# Mutations in a nanobody designed against a Bacteroidota SRPBCC protein

The starting design is a nanobody (VHH) modelled against an SRPBCC domain-containing protein from Bacteroidota. All structures and outcomes here are computed, and none is measured. Residues are numbered sequentially along each chain, with no antibody numbering scheme.

Target: MFQIFHDVDIKASASDIYKMITTEEGLNIWWTTKSSGTPQINQQYNFYFTDDYDWYARVIDCETDKFINFKLEKADKDWISTSLKFEIIPKDTTTNMLRFEHIGWKQANDHFRRTNFCWGQYLAIMKKWLEK

Starting design: QVQLQESGGGLVQAGGSLRLSCAASGRTISNYAMGWYRQAPGKERELVATIFGEDYIEYADSVRGRFTIARDNAKNTVYLQMNSLNPEDTAVYYCNAALPMFADRKGANYWGQGTQVTVSS

Computed backbone of the complex, before any changes:
């Protein structure tokens, strides 16, 4: 199994970071075209990108302003075995570190390698938006 | 579906400037990587410039310093400012929109019809 890891320091509150990851408005700013869901264990999120990439994930664990873990239930064949974990770790009075993991990849194939780079870009877009 | 419409091409003297525009419709392009590619007669389509977010900008070596890509998400439009044009820049210029995470997949890459740029000596 292969994993993708990104740690990103963000000059924003834990609450603002959590909202970016868990709300429709937040997700649509940095990642998805459309989305829906509620950050409660066993609730399903929709991550919509296009009609061909209309994905679903289940919240397998979460705690408000601290972390959320999504399990992909409908996604690209390389993603379907994987989970997305977001953890917000306090660094100082103005800064939180977002620890991101994309775990459970069966292969470190070309799509895995591309996704690794794309996650870095998407998370940087979130950081820049939050720090405005 | 994203539909892309290029404009701003034409005939220009060497050393001149043109500004290409690419208007997107159907969906907001703010989460798309946008790009300009070009194809001269008898050659393969080649990258000119790409932009993702505000800061992830790449240029082909042949245009660096002369061309500038920019996006205006409020107008759902991407631009290519082309300065110091030379005859080797003559080509059909295509706008591209892609979801980077799906760049190696089908159905996540959209192309415009192209606009002709001709640089005379």
């Amino acid at each position: 199994m292969f994993q993708i890891f990104h740690d990103v320091d963000i000059k924003a509150s834990a609450s603002d970071i959590y909202k970016m990851i868990t709300t429709e408005e937040g997700l649509n700013i940095w990642w998805t075209t459309k989305s829906s869901g509620t950050p409660q264990i066993n609730q399903q999120y929709n991550f919509y990108f296009t009609d061909d990439y209309d994905w679903y994930a289940r919240v397998i664990d979460c705690e408000t302003d601290k972390f959320i873990n999504f399990k992909l239930e409908k996604a690209d064949k390389d993603w379907i075995s994987t989970s997305l974990k977001f953890e917000i770790i306090p660094k100082d009075t103005t800064t939180n570190m977002l620890r991101f993991e994309h775990i459970g990849w069966k292969q470190a194939n070309d799509h895995f390698r591309r996704t690794n780079f794309c996650w870095g870009q998407y998370l940087a877009i979130m950081k820049k938006w939050l720090e405005k | 579906q994203v539909q892309l419409q290029e404009s701003g091409g034409g005939l220009v003297q060497a050393g001149g400037s043109l500004r290409l525009s690419c208007a997107a419709s159907g969906r907001t392009i703010s989460n798309y990587a946008m790009g300009w590619y070009r194809q001269a007669p008898g050659k393969e389509r080649e990258l000119v410039a790409t932009i993702f977010g505000e800061d992830y900008i790449e240029y082909a070596d042949s245009v660096r310093g002369r061309f500038t890509i920019a996006r205006d998400n409020a107008k759902n439009t991407v631009y290519l400012q082309m300065n110091s044009l030379n005859p080797e820049d003559t080509a059909v210029y295509y706008c591209n929109a892609a979801l980077p995470m799906f760049a190696d997949r089908k159905g996540a890459n959209y192309w415009g019809q192209g606009t002709q740029v001709t640089v005379s000596s």

In CDR1, R27 lies against target T33 and Y48. In CDR2, F52 and Y56 cover the target helix bearing Q121, Y122, A124 and I125, while E54 and D55 form salt bridges with target K128. In CDR3, L99, M101 and F102 meet an aromatic patch that includes target F49, Y53, W55 and W79, and R105 pairs with target D76 and D78. Each mutant is compared with the parent sequence, the best design up to that point.

## G53N/Y110R

Set against the parent sequence, G53N/Y110R comes out behind in predicted affinity. Binder N53 only grazes target I125, as the glycine did, and R110 gives up the tyrosine's faint contact with target T50. Neither polar side chain finds a partner, and their effects cannot be separated.

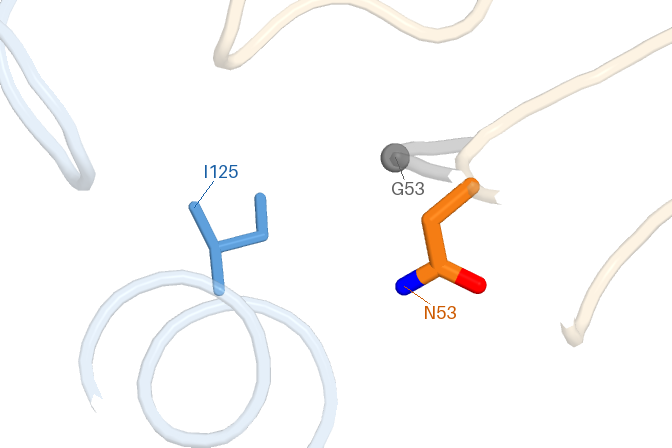
G53N beside target I125, with the old side chain gray, the new one orange and target residues blue. These views use one predicted model apiece and draw its polar contacts as dashes; the text counts only contacts that most of the models share.

## P100S/F102T

Benchmarked against the parent sequence, P100S/F102T ranks lower for predicted binding. Both new residues make backbone hydrogen bonds to target R114, but T102 loses target F49 while keeping Y53 and W55. Threonine may be too small for this aromatic patch, though losing the proline's rigidity could also contribute.

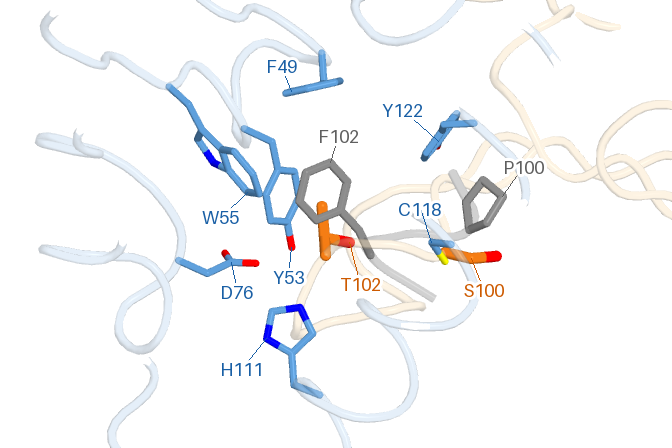
P100S and F102T with target F49, Y53, W55, H111 and Y122.

## Y56L/G107I

Carrying Y56L/G107I, the binder is about unchanged in predicted binding, and the parent sequence stays. L56 keeps target Q121 but loses A124, while I107 makes fuller contact with target D52 and Y53 than glycine did. The loss and gain may offset each other.

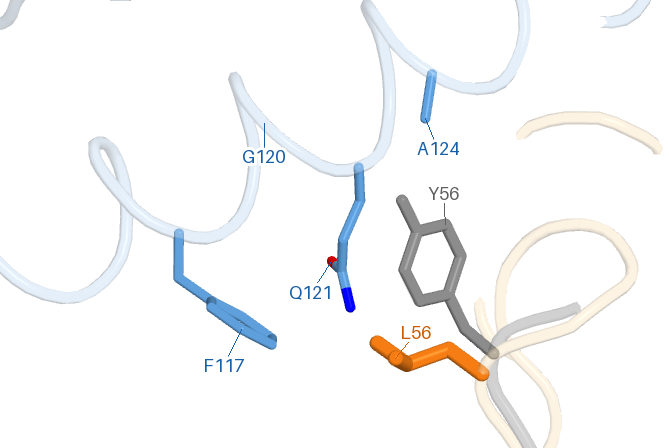
Y56L with target F117, G120, Q121 and A124.

## G53I

The predicted affinity of G53I falls behind that of the parent sequence. The isoleucine reaches target Q121, Y122 and I125, but binder F52 loses Y122 and I125, and binder D55 loses its salt bridge to K128. The added bulk appears to displace more useful neighbours.

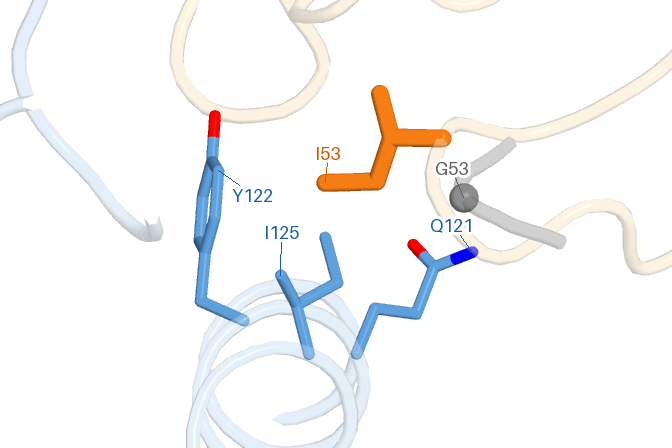
G53I with target Q121, Y122 and I125.

## Y56F/A103V/D104P

The Y56F/A103V/D104P mutant ranks higher for predicted binding and becomes the parent sequence. F56 retains the tyrosine's contacts with target Q121 and A124. P104 gives up the aspartate's contacts with target H111 and R114, while the backbones of binder M101 and V103 gain hydrogen bonds to those residues, respectively. Proline may help shape the loop, but no mutation can be credited alone.

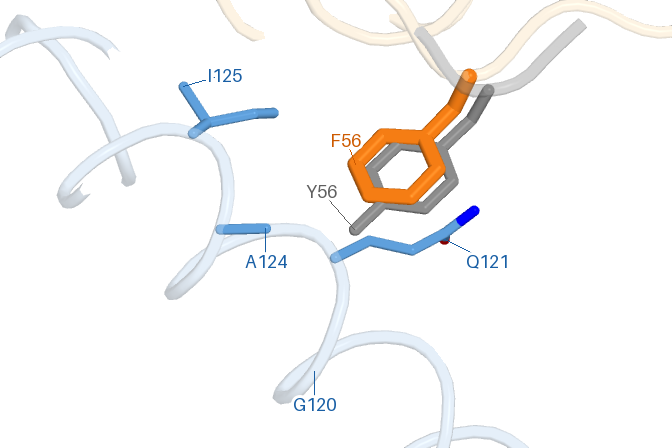
Y56F with target G120, Q121, A124 and I125.

## Y32F/F102M

With Y32F/F102M, the binder is improved in predicted binding, and both mutations are carried forward. F32, like the tyrosine, makes only light contact, and M102 keeps target F49, Y53 and W55. Binder N31 gains a backbone hydrogen bond to target Y122, and binder M101 trades target W31 and F49 for W119. Flexible, nonpolar methionine may let CDR3 settle better, although its effect is not isolated.

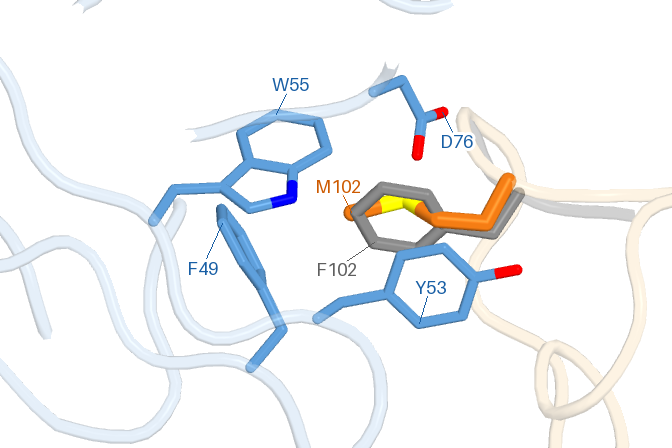
F102M with target F49, Y53, W55 and D76.

## L99D/M101V/R105P

In predicted affinity, L99D/M101V/R105P comes out far behind the parent sequence, with no reliable placement on the target. Previously, L99 met target F49, M101 reached target W79, C118, W119 and Y122, and R105 paired with target D76 and D78. Putting a charge beside an aromatic ring, shortening the methionine or removing the salt bridges could each be responsible.

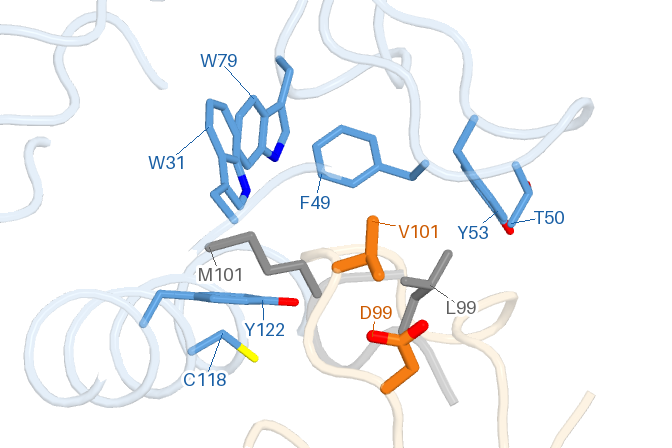
L99D and M101V with target F49, Y53, W79, C118 and Y122.

## D55N

Benchmarked against the parent sequence, D55N ranks far lower for predicted binding. The aspartate's salt bridge to target K128 disappears, and the asparagine holds no lasting contact. Binder R105 also loses target H111. Since the two side chains are similar in size, the negative charge is probably what matters.

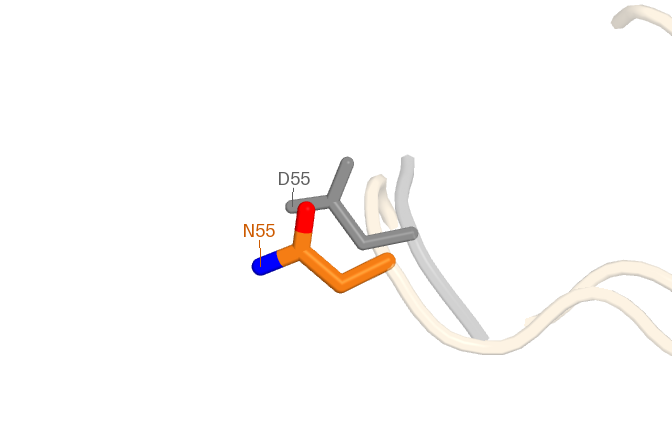
D55N, with the old binder laid onto the new pose and no target residue near enough to draw.

## P100G/K106G

Carrying P100G/K106G, the binder is severely impaired in predicted binding. G100 touches the target only lightly, as the proline did, while position 106 loses its backbone hydrogen bond to target Y53. Binder R105 also loses its bonds to target D78 and H111. The glycines plausibly loosen the loop that positions this arginine.

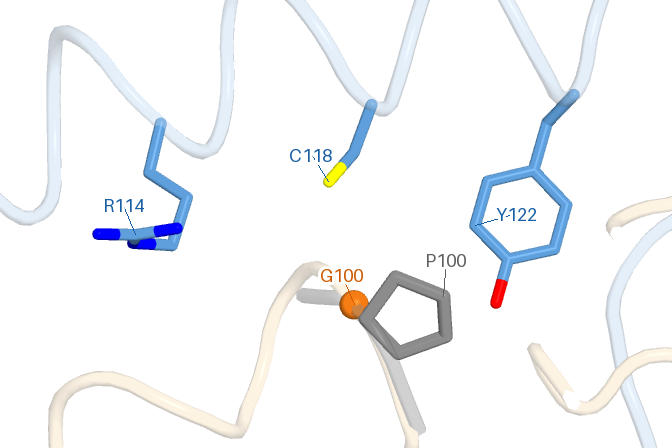
P100G with target R114, C118 and Y122.

## S30F

The predicted affinity of S30F comes out ahead, making this mutant the parent sequence. The serine only brushed target N28, whereas the phenylalanine rests against target N28, I29 and W30. The ring likely covers a partly hydrophobic surface that was previously unused. Binder L99 and P100 also gain contacts with target Y53 and C118, respectively.

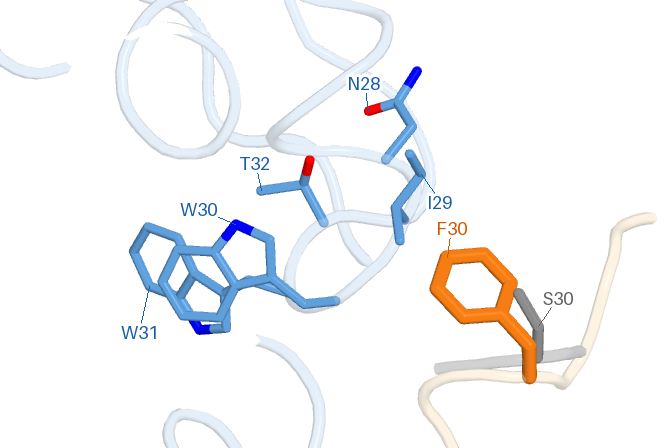
S30F with target N28, I29, W30, W31 and T32.

## F52W/G53F/A108L

The F52W/G53F/A108L mutant ranks far below the parent sequence for predicted binding, and its placement is uncertain. F52 had fitted against target Q121, Y122 and I125, with binder G53 and A108 at the fringe of the interface. All three mutations add bulk. Crowding in CDR2 would agree with G53I, but the cause is not isolated.

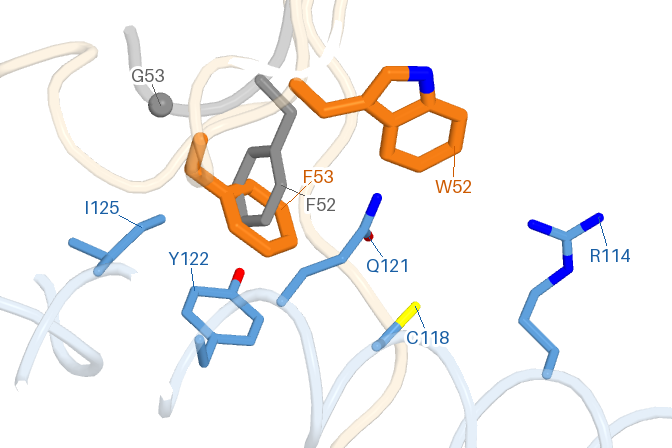
F52W and G53F laid onto the earlier design's pose, with target C118, Q121, Y122 and I125.

## N31D/G107L

With N31D/G107L, predicted binding is greatly impaired, and no dependable complex emerges. N31 had hydrogen-bonded to target T33, Y122 and the backbone of W31, while G107 only skimmed target T50, D52 and Y53. Aspartate lacks asparagine's side-chain donor, which may disrupt that network. Isoleucine was tolerated at 107 in an earlier mutant, but leucine may still contribute here.

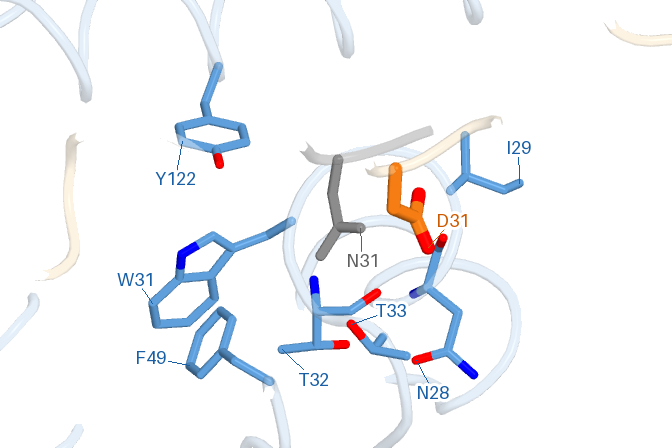
N31D with target W31, T32, T33 and Y122.

## T28I/F52Y/K106T

Set against the parent sequence, T28I/F52Y/K106T comes out far behind in predicted affinity and lacks a trustworthy pose. T28 had only grazed target T33, and K106 had bonded to target Y53 through its backbone. Tyrosine, like tryptophan, may be too large for the site of F52 at target Y122 and I125, though any of the mutations could be responsible.

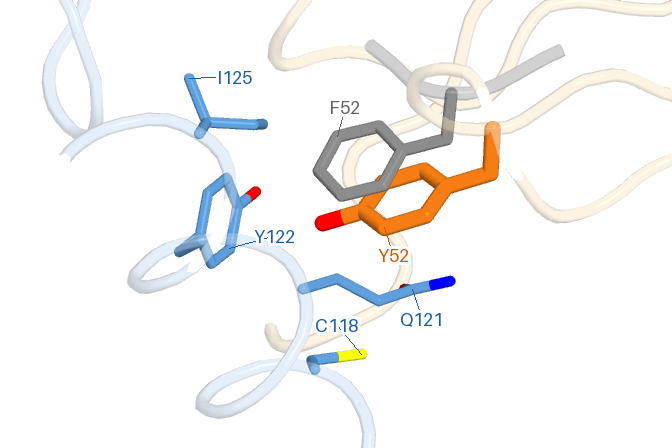
F52Y with target C118, Q121, Y122 and I125.

## F32E/R105N

The F32E/R105N mutant ranks far lower for predicted binding, again without a reliable placement. Glutamate replaces a ring that now lies against target T50, and asparagine cannot reproduce the arginine's salt bridges to target D76 and D78. Either change could account for the loss.

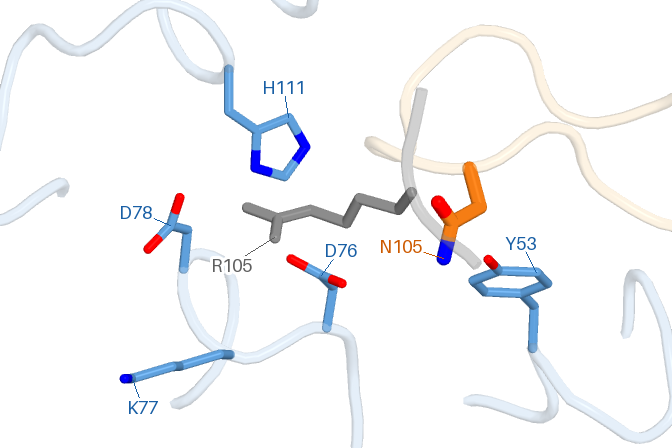
R105N with target Y53, D76, K77, D78 and H111.

## R105H

Carrying R105H, the binder is impaired in predicted binding relative to the parent sequence. The histidine touches target Y53 but loses the salt bridges to target D76 and D78 and the hydrogen bond to H111. Shorter and mostly uncharged, it appears unable to replace arginine, consistent with the mutants containing proline or asparagine here.

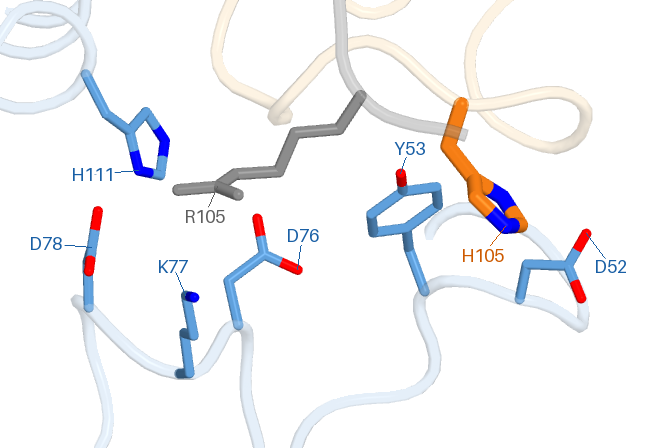
R105H with target Y53, D76, K77, D78 and H111.

## M102N

The predicted affinity of M102N comes out far behind that of the parent sequence. Methionine had spanned target Y53, W55, D76 and H111, whereas asparagine only brushes H111. Binder V103 loses its hydrogen bond to target R114, and binder R105 its salt bridge to D78. Together with the phenylalanine and threonine designs, this suggests that the site needs a large nonpolar side chain.

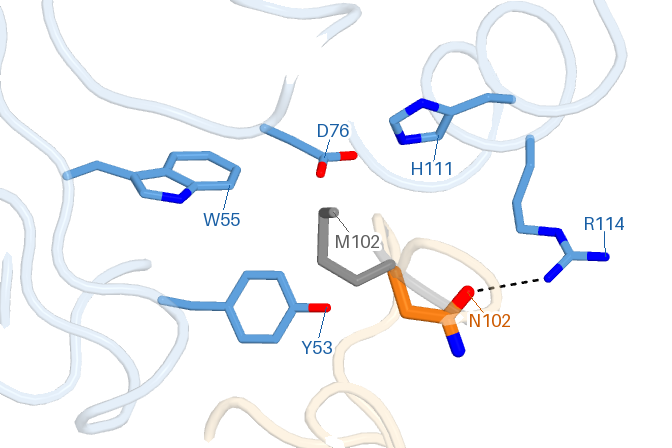
M102N with target Y53, W55, D76, H111 and R114.

## The final design

The best design overall carries S30F/Y32F/Y56F/F102M/A103V/D104P. It is predicted to bind far better than the starting design, and its interface is modelled with confidence.

Final design: QVQLQESGGGLVQAGGSLRLSCAASGRTIFNFAMGWYRQAPGKERELVATIFGEDFIEYADSVRGRFTIARDNAKNTVYLQMNSLNPEDTAVYYCNAALPMMVPRKGANYWGQGTQVTVSS

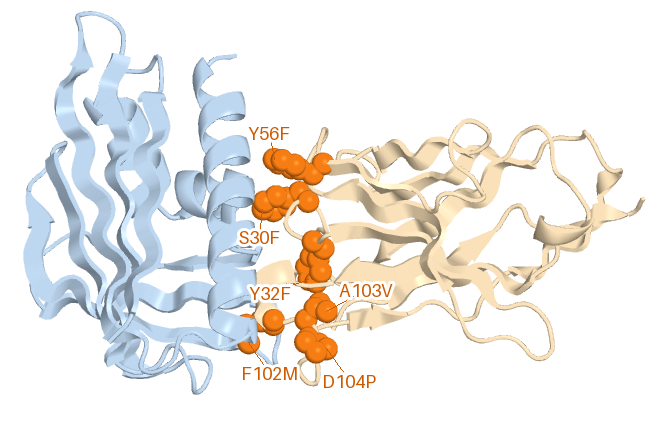
The whole final complex, with the target pale blue, the binder pale orange and side chains that differ from the start as orange spheres.

## What the target wants from a binder

The predictions favor nonpolar coverage held in place by salt bridges. Single mutations give the clearest guidance: an aromatic ring at binder position 30 against target N28, I29 and W30; glycine at 53; aspartate at 55 for target K128; a large nonpolar residue such as methionine at 102 for target Y53 and W55; and arginine at 105 for target D76 and D78.

Combined mutations give weaker support for phenylalanine at binder positions 52 and 56 along the target helix, L99 and M101 in the aromatic patch, a hydrogen-bond donor at 31, and a CDR3 shaped by P100 and P104.

The predictions disfavor added bulk at 52 or 53, loss of charge at 55 or 105, small polar residues at 102, and glycines at 100 and 106 together. An added contact appears to offer little if it displaces the residues that already carry the interface.